Mutating a minibinder against a histidine kinase

The target is a histidine kinase, or possibly one domain of it, from a family of signalling enzymes.

Target sequence: MLVRDAMSSVVLTIGPDHTLRQAARLMSARRVGAAVVLDPDAGGVGILTERDVLDSVGAGQDPDREKVAAHVTCDVVFADSGWTLEEAAAAMLRGGFRHLVVLDAGSASGIVSVRDIIRCWTPLRAAPGTAVPGAAGTEADGTPGTVDVRGTAAASP

The starting binder has 64 residues and two helices joined by a loop: MTLEELYEYMDKSKKFRPRQKEIILKSGYSPEHAERAIRKVEEQFERNMKIYAEMEKELKEREQ

The predicted pose of the binder on its target:
Amino acid sequence: MLVRDAMSSVVLTIGPDHTLRQAARLMSARRVGAAVVLDPDAGGVGILTERDVLDSVGAGQDPDREKVAAHVTCDVVFADSGWTLEEAAAAMLRGGFRHLVVLDAGSASGIVSVRDIIRCWTPLRAAPGTAVPGAAGTEADGTPGTVDVRGTAAASP
Amino acid sequence: MTLEELYEYMDKSKKFRPRQKEIILKSGYSPEHAERAIRKVEEQFERNMKIYAEMEKELKEREQ
């Protein structure tokens, strides 16, 4: 099973100078667990996750004053859409990441998460030979059909 | 992934890091908060560079 089978192809893009409230509103409205952070001036790419926002709020920080730049998981570790899920998981473990930006021909084409990998590895998910999640390009978050407890089919949330 | 693509992303990562620090320093945070934020940026950068170095080594070995 490959990264292209598990990834979300809809990518929310935000700037490093956005506030966390702005980022959280956009992520919530689009129902995604991560956004790509793009700085067109420097050409840099990063990821902001719902975990990053949660950690800031939990620390008592003001989301109207916190900038995405201070909270981004910096310097994206890239996955190729042709990687196996094992290769993607190994990269995540090696770097301590829960998300990877997926490249196709050098362009960012998706995001794959630890939850996406786990959902695709369970024996209760989509039928064999079918590309897993049909949530690409939708308002669905980054974790459609997460692992269900004990014998529940991998249904969309 | 090619070595050329890898080097391009390493360069973008190296260029993004000072941009993040600049924004943090200009955001009106307390010195303690800014220091913690910059340290997180540096720690993440160090982890990423280790991964890129491993990828570079693997790609170069394929050429042999």

The site consists largely of target loops, which carry Pro16, Glu66, Cys74 and Asp75, together with a short helical stretch at Ala69 and strand residues such as Asp39, Phe78 and Leu103. All structures and binding changes here are a computational model's predictions, not measurements. Each round mutates the best design so far, called the reference. Mutations are always in the binder.

1. What is your verdict on Met55 to Lys, in the second helix: help, hindrance or neither? A help, by prediction, and it enters the reference. Methionine only grazes the target's Trp83, and lysine makes no lasting contact. Lysine may suit an exposed position better, but the contacts do not explain the gain.

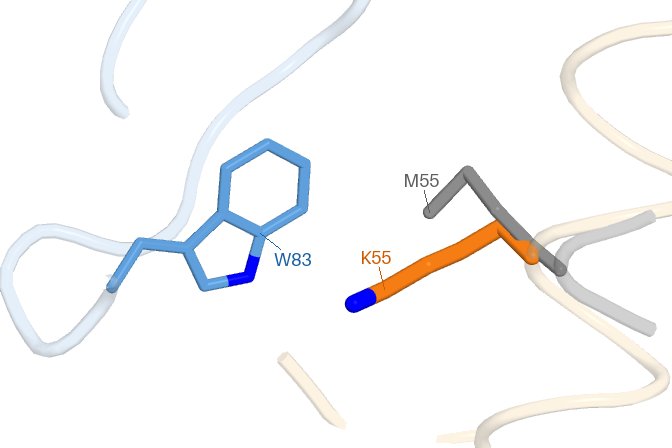
Met55 to Lys beside the target's Trp83, with the old side chain gray, the new one orange and target residues blue. Only one of the repeated predictions is pictured each time, with dashes for its possible hydrogen bonds; the description keeps to bonds found in a majority of the models.

2. Does a first-helix variant with Glu5 to Arg, Tyr9 to Arg and Ser13 to Asn bind less well than the reference? Yes, far less well in the model, so it is dropped. Arg9 still lies against the target's Phe78 and Leu103, but its hydrogen bond moves from the Gly106 backbone to that of Phe78. Arg5 and Asn13 hardly reach the target. A charge on that hydrophobic patch may be costly, though no mutation is tested alone.

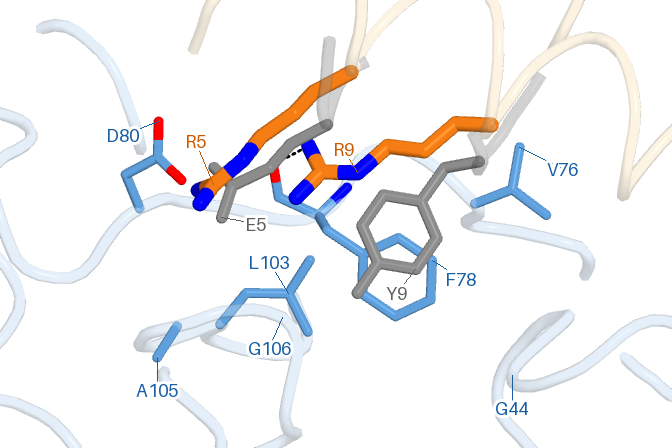
Tyr9 to Arg and Glu5 to Arg near the target's Phe78, Leu103, Ala105 and Gly106.

3. What do you predict for Tyr9 to Phe together with Tyr29 to Ser, in the loop? Probably much weaker engagement, and the reference stays. The model cannot place this variant reliably. Both mutations remove a phenolic hydroxyl: Tyr9 was hydrogen-bonded to the target backbone at Gly106, and Tyr29 at Arg65 and Lys67. Serine also gives up the ring lying against the target's Glu66. Either loss could matter.

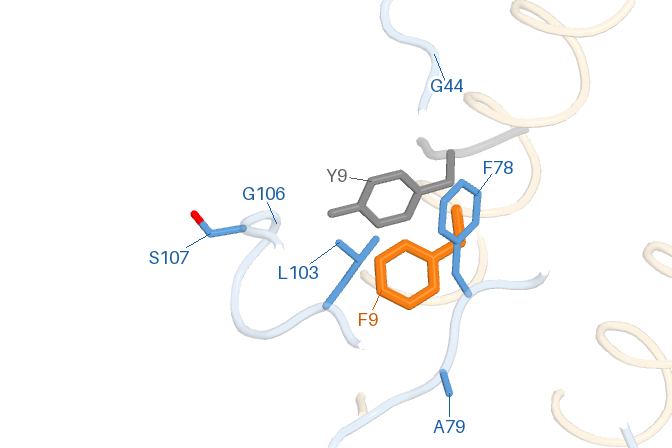
Tyr9 to Phe near the target's Phe78, Leu103 and Gly106.

4. Do Lys12 to Asn and Tyr52 to Phe, one in each helix, help or hinder? They help in the prediction, and both are kept. Lys12 only brushed the target's Ala42 and Gly44, whereas asparagine rests on Ala42 and hydrogen-bonds to its backbone. Tyr52 skimmed the target's Val76, while phenylalanine settles against Val76 and Phe78. A short amide suits exposed backbone and a plain ring suits a greasy surface, so either may deserve credit.

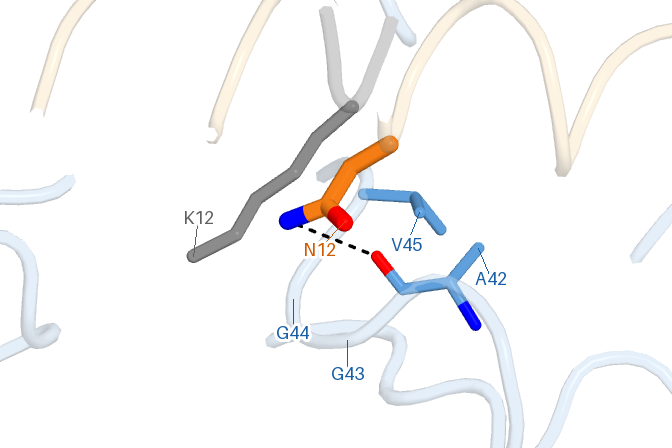
Lys12 to Asn beside the target's Ala42, Gly43, Gly44 and Val45.

5. Is binding poorer with Ser13 to Phe, in the first helix? No, it is predicted to be about the same, and serine stays. Serine has no stable contact, and the ring reaches the target's Cys74. Elsewhere, contacts shift, including the loss of the binder's Asn48 bond to the target's Val76 backbone. Gains and losses may simply cancel.

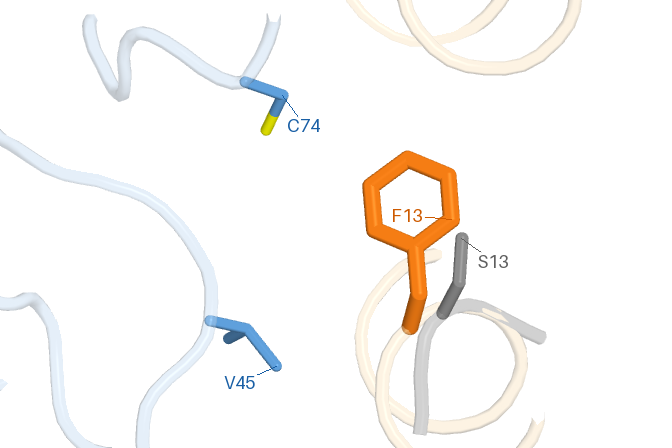
Ser13 to Phe near the target's Val45 and Cys74.

6. What follows from Phe16 to Asn, in the first helix, with Ala37 to Ile, in the second? Probably far weaker engagement, so neither is kept. No dependable bound arrangement emerges. Phe16 was nestled among the target's Pro16, Asp39, Val45, Val72 and Cys74, a mostly nonpolar hollow that a small amide would fill poorly. Isoleucine might also crowd the target's Ala70, which Ala37 just reached.

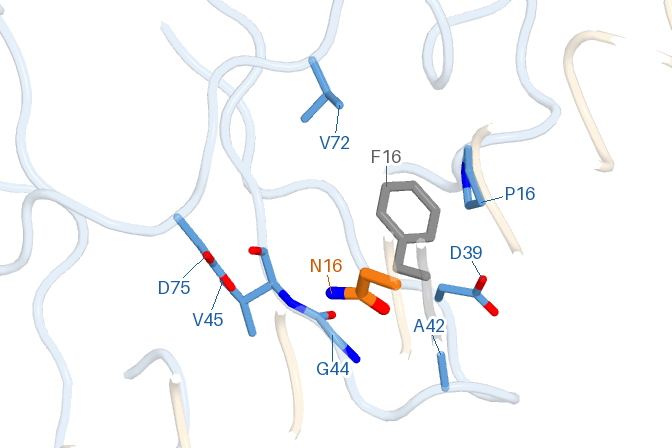
Phe16 to Asn among the target's Pro16, Asp39, Val45, Val72 and Asp75.

7. How would you judge Glu5 to Met and Asn12 to Ser, in the first helix, plus Arg47 to Leu, in the second? A large predicted hindrance, and all are discarded. Glu5 lay against the target's Ala105 and Gly106, bonding to the latter's backbone, and Arg47 formed a salt bridge with the target's Asp75. Their hydrophobic replacements hold on to nothing. Ser12 finds the target backbone from Gly43 to Val45, but the lost polar contacts plausibly outweigh that.

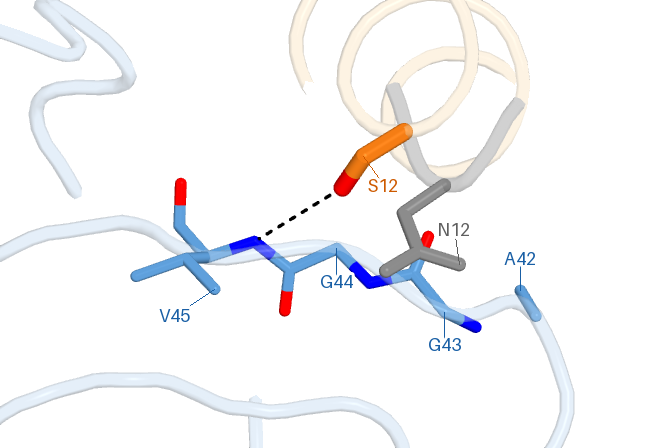
Asn12 to Ser beside the target's loop and strand residues Ala42 to Val45.

8. With Leu6 to Phe and Ile23 to Tyr, both in the first helix, is binding weaker than the reference's? Yes, much weaker by prediction, and the pair is rejected. Leu6 leaned on the target's Phe78, and Ile23 fitted among its Pro16, Asp17, Lys67 and Ala69. Larger rings may overfill these places, but the variant's position is too uncertain to show a clash.

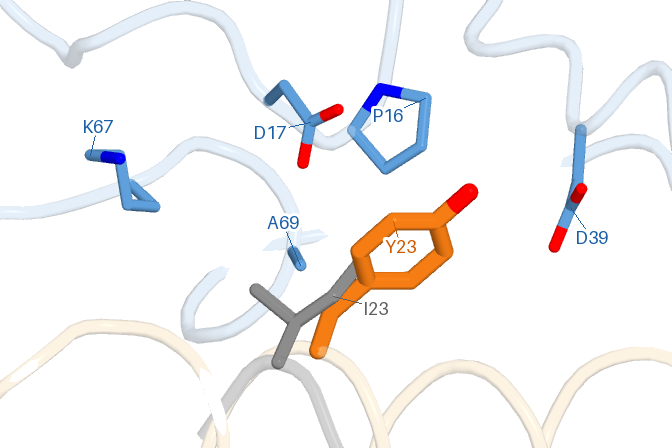
Ile23 to Tyr near the target's Pro16, Asp17, Lys67 and Ala69.

9. What consequence would you expect from Tyr29 to Arg, in the loop? Probably far weaker engagement, so tyrosine stays. Arginine might seem a good partner for the target's Glu66, yet the model finds no convincing way to dock it. As serine hinted in round 3, this spot seems to need tyrosine's rigid reach, lying along Glu66 while bonding to the Arg65 and Lys67 backbone.

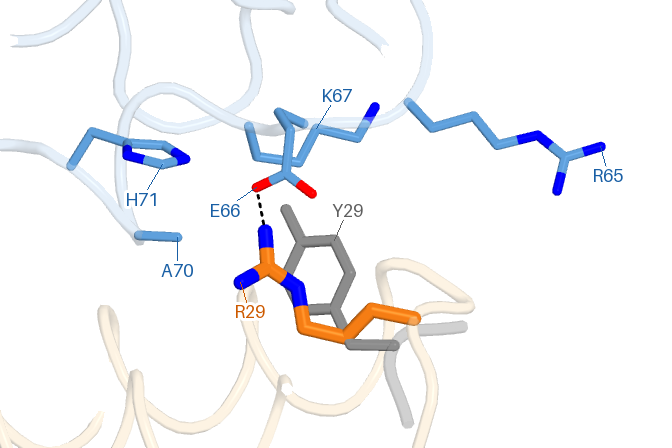
Tyr29 to Arg near the target's Arg65, Glu66 and Lys67.

10. Is Asn48 to Gly, in the second helix, a help or a hindrance? A predicted help, and it joins the reference. Asparagine bonded to the target backbone at Cys74 and Val76 and pressed against Asp75 and Val76, while glycine merely skims Asp75. However, the binder's Tyr9 now meets the target's Val45 and bonds to its backbone, and the binder's Met1 reaches Leu103. Removing the side chain may let the binder settle better, although glycine usually destabilizes helices.

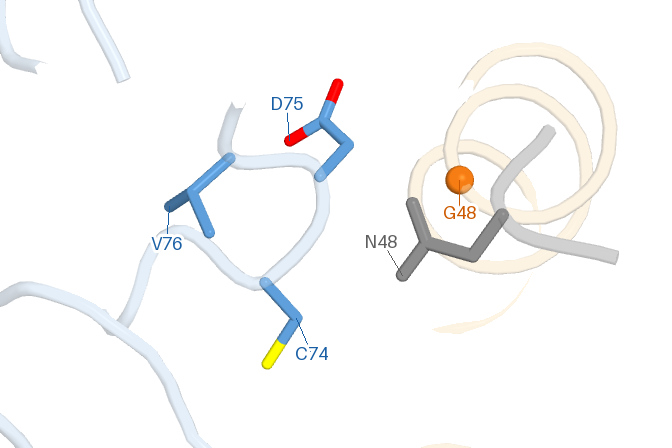
Asn48 to Gly beside the target's Cys74, Asp75 and Val76.

11. Does the binder hold less well with Arg19 to His, in the first helix, and Gln44 to Asp, in the second? Yes, in the model, and neither carries forward. Histidine trades salt bridges with the target's Asp17 and Asp39 for a hydrogen bond and contact with Asp39. Aspartate loses glutamine's bonds to the target backbone at Val72 and Cys74, and brings negative charge near Asp75, whose salt bridge with the binder's Arg47 disappears. New hydrogen bonds elsewhere apparently fail to compensate.

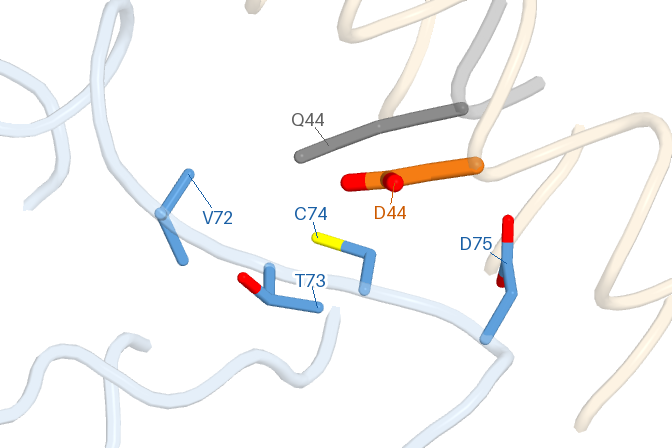
Gln44 to Asp beside the target's Val72, Thr73, Cys74 and Asp75.

12. What should Asn12 to Arg, in the first helix, do to engagement? Probably weaken it, so asparagine remains. In the current reference, Asn12 rests on the target's Gly43. Arginine adds Ala42 and Gly106, with a backbone hydrogen bond to the latter, but the binder's Met1 and Ile51 let go of the target's Leu103 and Asp75. A long side chain here may nudge the binder out of its seat.

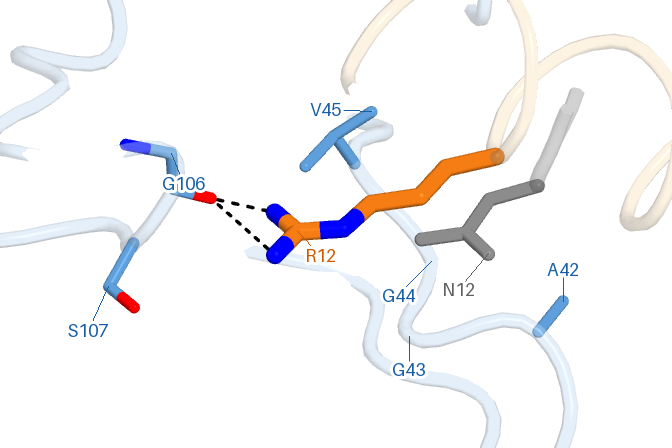
Asn12 to Arg near the target's Ala42, Gly43 and Gly106.

13. What is your call on Leu6 to Ile with Phe16 to His, both in the first helix? A major hindrance in the prediction, and both are dropped. Ile6 loses leucine's light touch on the target's Phe78. His16 hydrogen-bonds to the target's Asp39 but leaves Pro16, Val72 and Cys74, and the binder's Tyr9 loses Val45. Together with round 6, this suggests that the hollow prefers a nonpolar ring, though neither round isolates it.

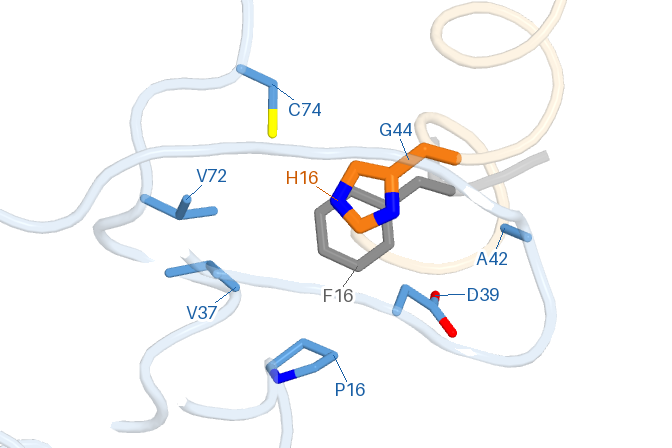
Phe16 to His among the target's Pro16, Asp39, Gly44, Val72 and Cys74.

14. Does binding suffer from Arg17 to Met and Gln20 to Arg, in the first helix, with Lys55 to Ala, in the second? No, it is predicted to improve, and this becomes the reference. Arg20 keeps glutamine's contact and backbone hydrogen bond at the target's Ala69 and extends both to Val72. Position 17 has no stable contact either way, and Ala55 gives up only glancing ones with the target's Phe78 and Trp83. Arginine's reach is the visible explanation, but the credit cannot be divided.

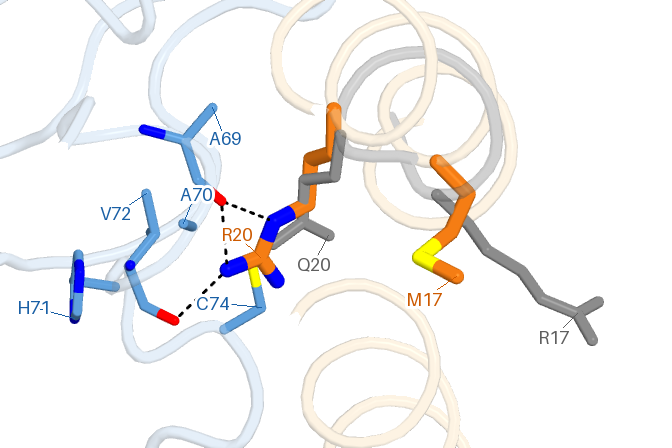
Gln20 to Arg and Arg17 to Met, with the target's Ala69, Val72 and Cys74.

15. What would you forecast for His33 to Lys, in the second helix? Probably much weaker engagement, so histidine stays. His33 lies against the target's Gln61 and hydrogen-bonds to Glu66. Lysine makes a salt bridge with Glu66 but leaves Gln61, and the binder's Tyr29 no longer rests against the target's Arg65. The compact ring may support this corner better than a flexible charge does.

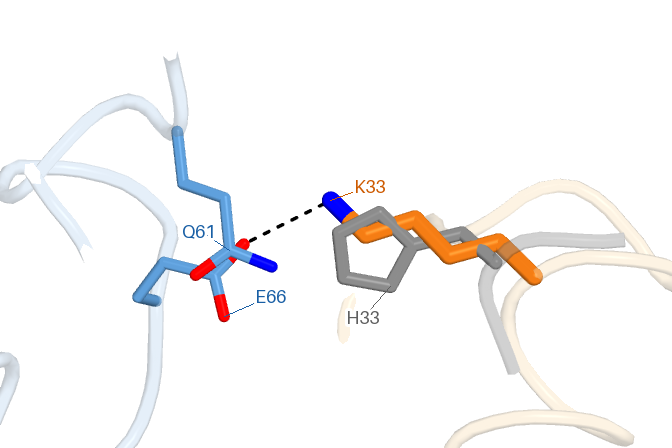
His33 to Lys beside the target's Gln61 and Glu66.

16. Help, hindrance or neither: Arg20 to Tyr, in the first helix, with Ile51 to Ala and Phe52 to Tyr, in the second? A large predicted hindrance, leaving the reference unchanged. The model cannot settle on a binding position. Tyrosine probably cannot reproduce Arg20's bonds to the target backbone at Ala69 and Val72, alanine shortens the side chain touching Asp75, and Tyr52 restores a hydroxyl near the target's Phe78. Any of these could contribute.

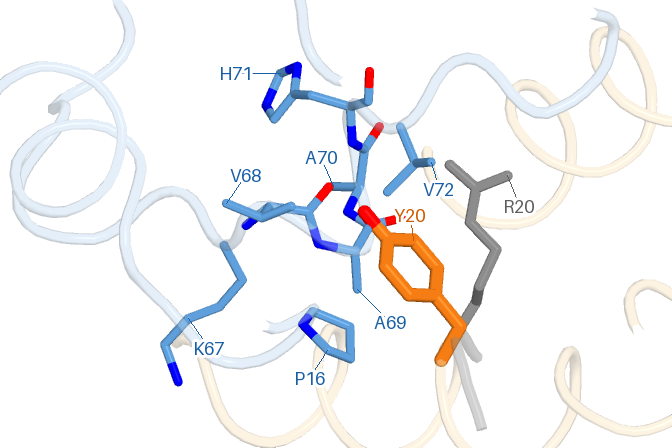
Arg20 to Tyr near the target's Ala69 and Val72, with the variant overlaid on the earlier design's pose.

17. Does Glu8 to Trp, in the first helix, bind less well than the reference? Yes, far less well by prediction, and it is set aside. Glu8 lies against the target's Gly106. The bulky indole may not fit beside that loop, but without a trustworthy placement this is conjecture.

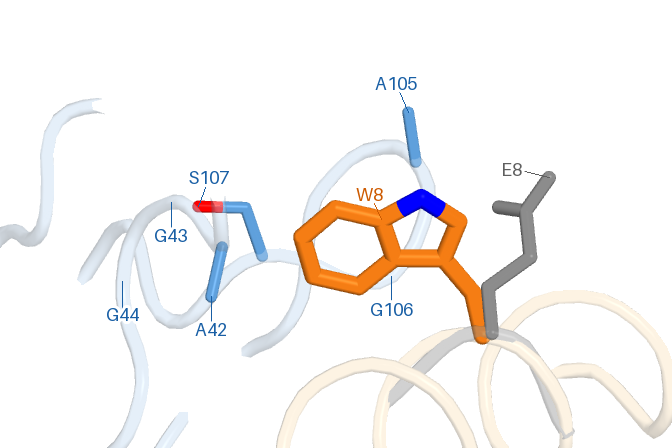
Glu8 to Trp near the target's Ala105, Gly106 and Ser107, overlaid on the earlier design's pose.

18. What do you expect from Glu8 to Asp, in the first helix, with Tyr29 to Phe, in the loop? Probably far weaker engagement, and neither is adopted. The binder's placement is again uncertain. Aspartate keeps the charge but may fall short of the target's Gly106. Phenylalanine keeps the ring but lacks the hydroxyl for bonding to the target backbone at Arg65 and Lys67. That fits the other Tyr29 replacements, though both mutations remain suspects.

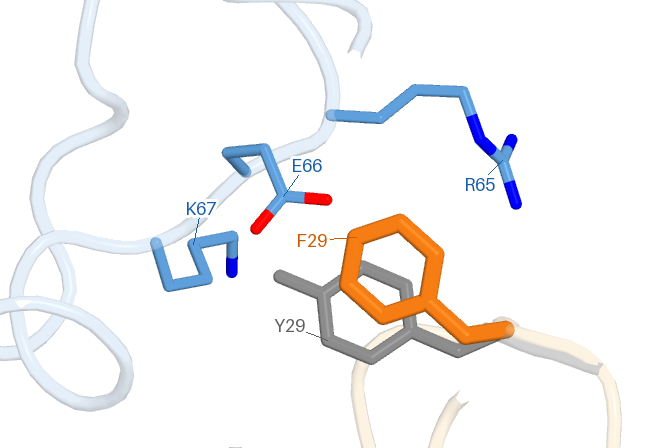
Tyr29 to Phe near the target's Arg65, Glu66 and Lys67, overlaid on the earlier design's pose.

The best design is the reference from round 14, which has a confidently modelled interface and is predicted to bind far better than the start. It carries Lys12 to Asn, Arg17 to Met, Gln20 to Arg, Asn48 to Gly, Tyr52 to Phe and Met55 to Ala.

Final sequence: MTLEELYEYMDNSKKFMPRRKEIILKSGYSPEHAERAIRKVEEQFERGMKIFAEAEKELKEREQ

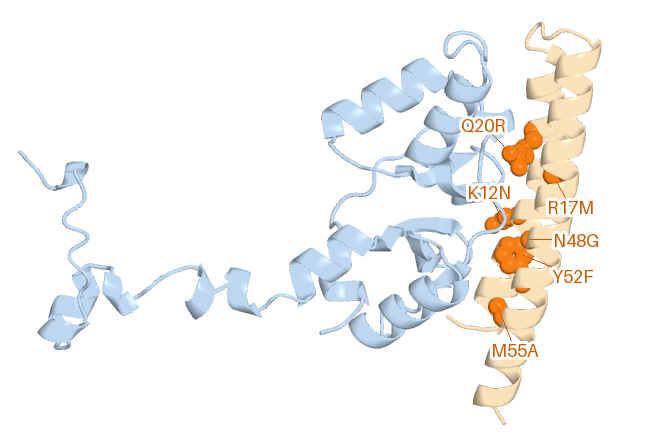
The whole final complex, with the target pale blue, the binder pale orange and side chains that differ from the start as orange spheres.

So what does this target want? The predictions favor nonpolar binder side chains of the right size: Phe16 and Ile23 around the target's Pro16, and Leu6 and Phe52 against its Phe78, alongside the ring of Tyr9. They favor hydrogen bonds to the target's backbone from the binder's Glu5, Tyr9, Asn12, Arg20, Tyr29 and Gln44. The binder's Arg19 and Arg47 answer the target's Asp39 and Asp75, His33 suits Glu66, and position 48 does better as glycine than as asparagine.

Single mutations argue most clearly against arginine at binder positions 12 and 29, lysine at 33 and tryptophan at 8. Combined mutations add more tentative warnings against polar residues at 16, extra bulk at 23, stripping either interface tyrosine of its hydroxyl, and negative charge near the target's Asp75. Throughout, the predictions favor preserving the overall fit over gaining a contact at its expense.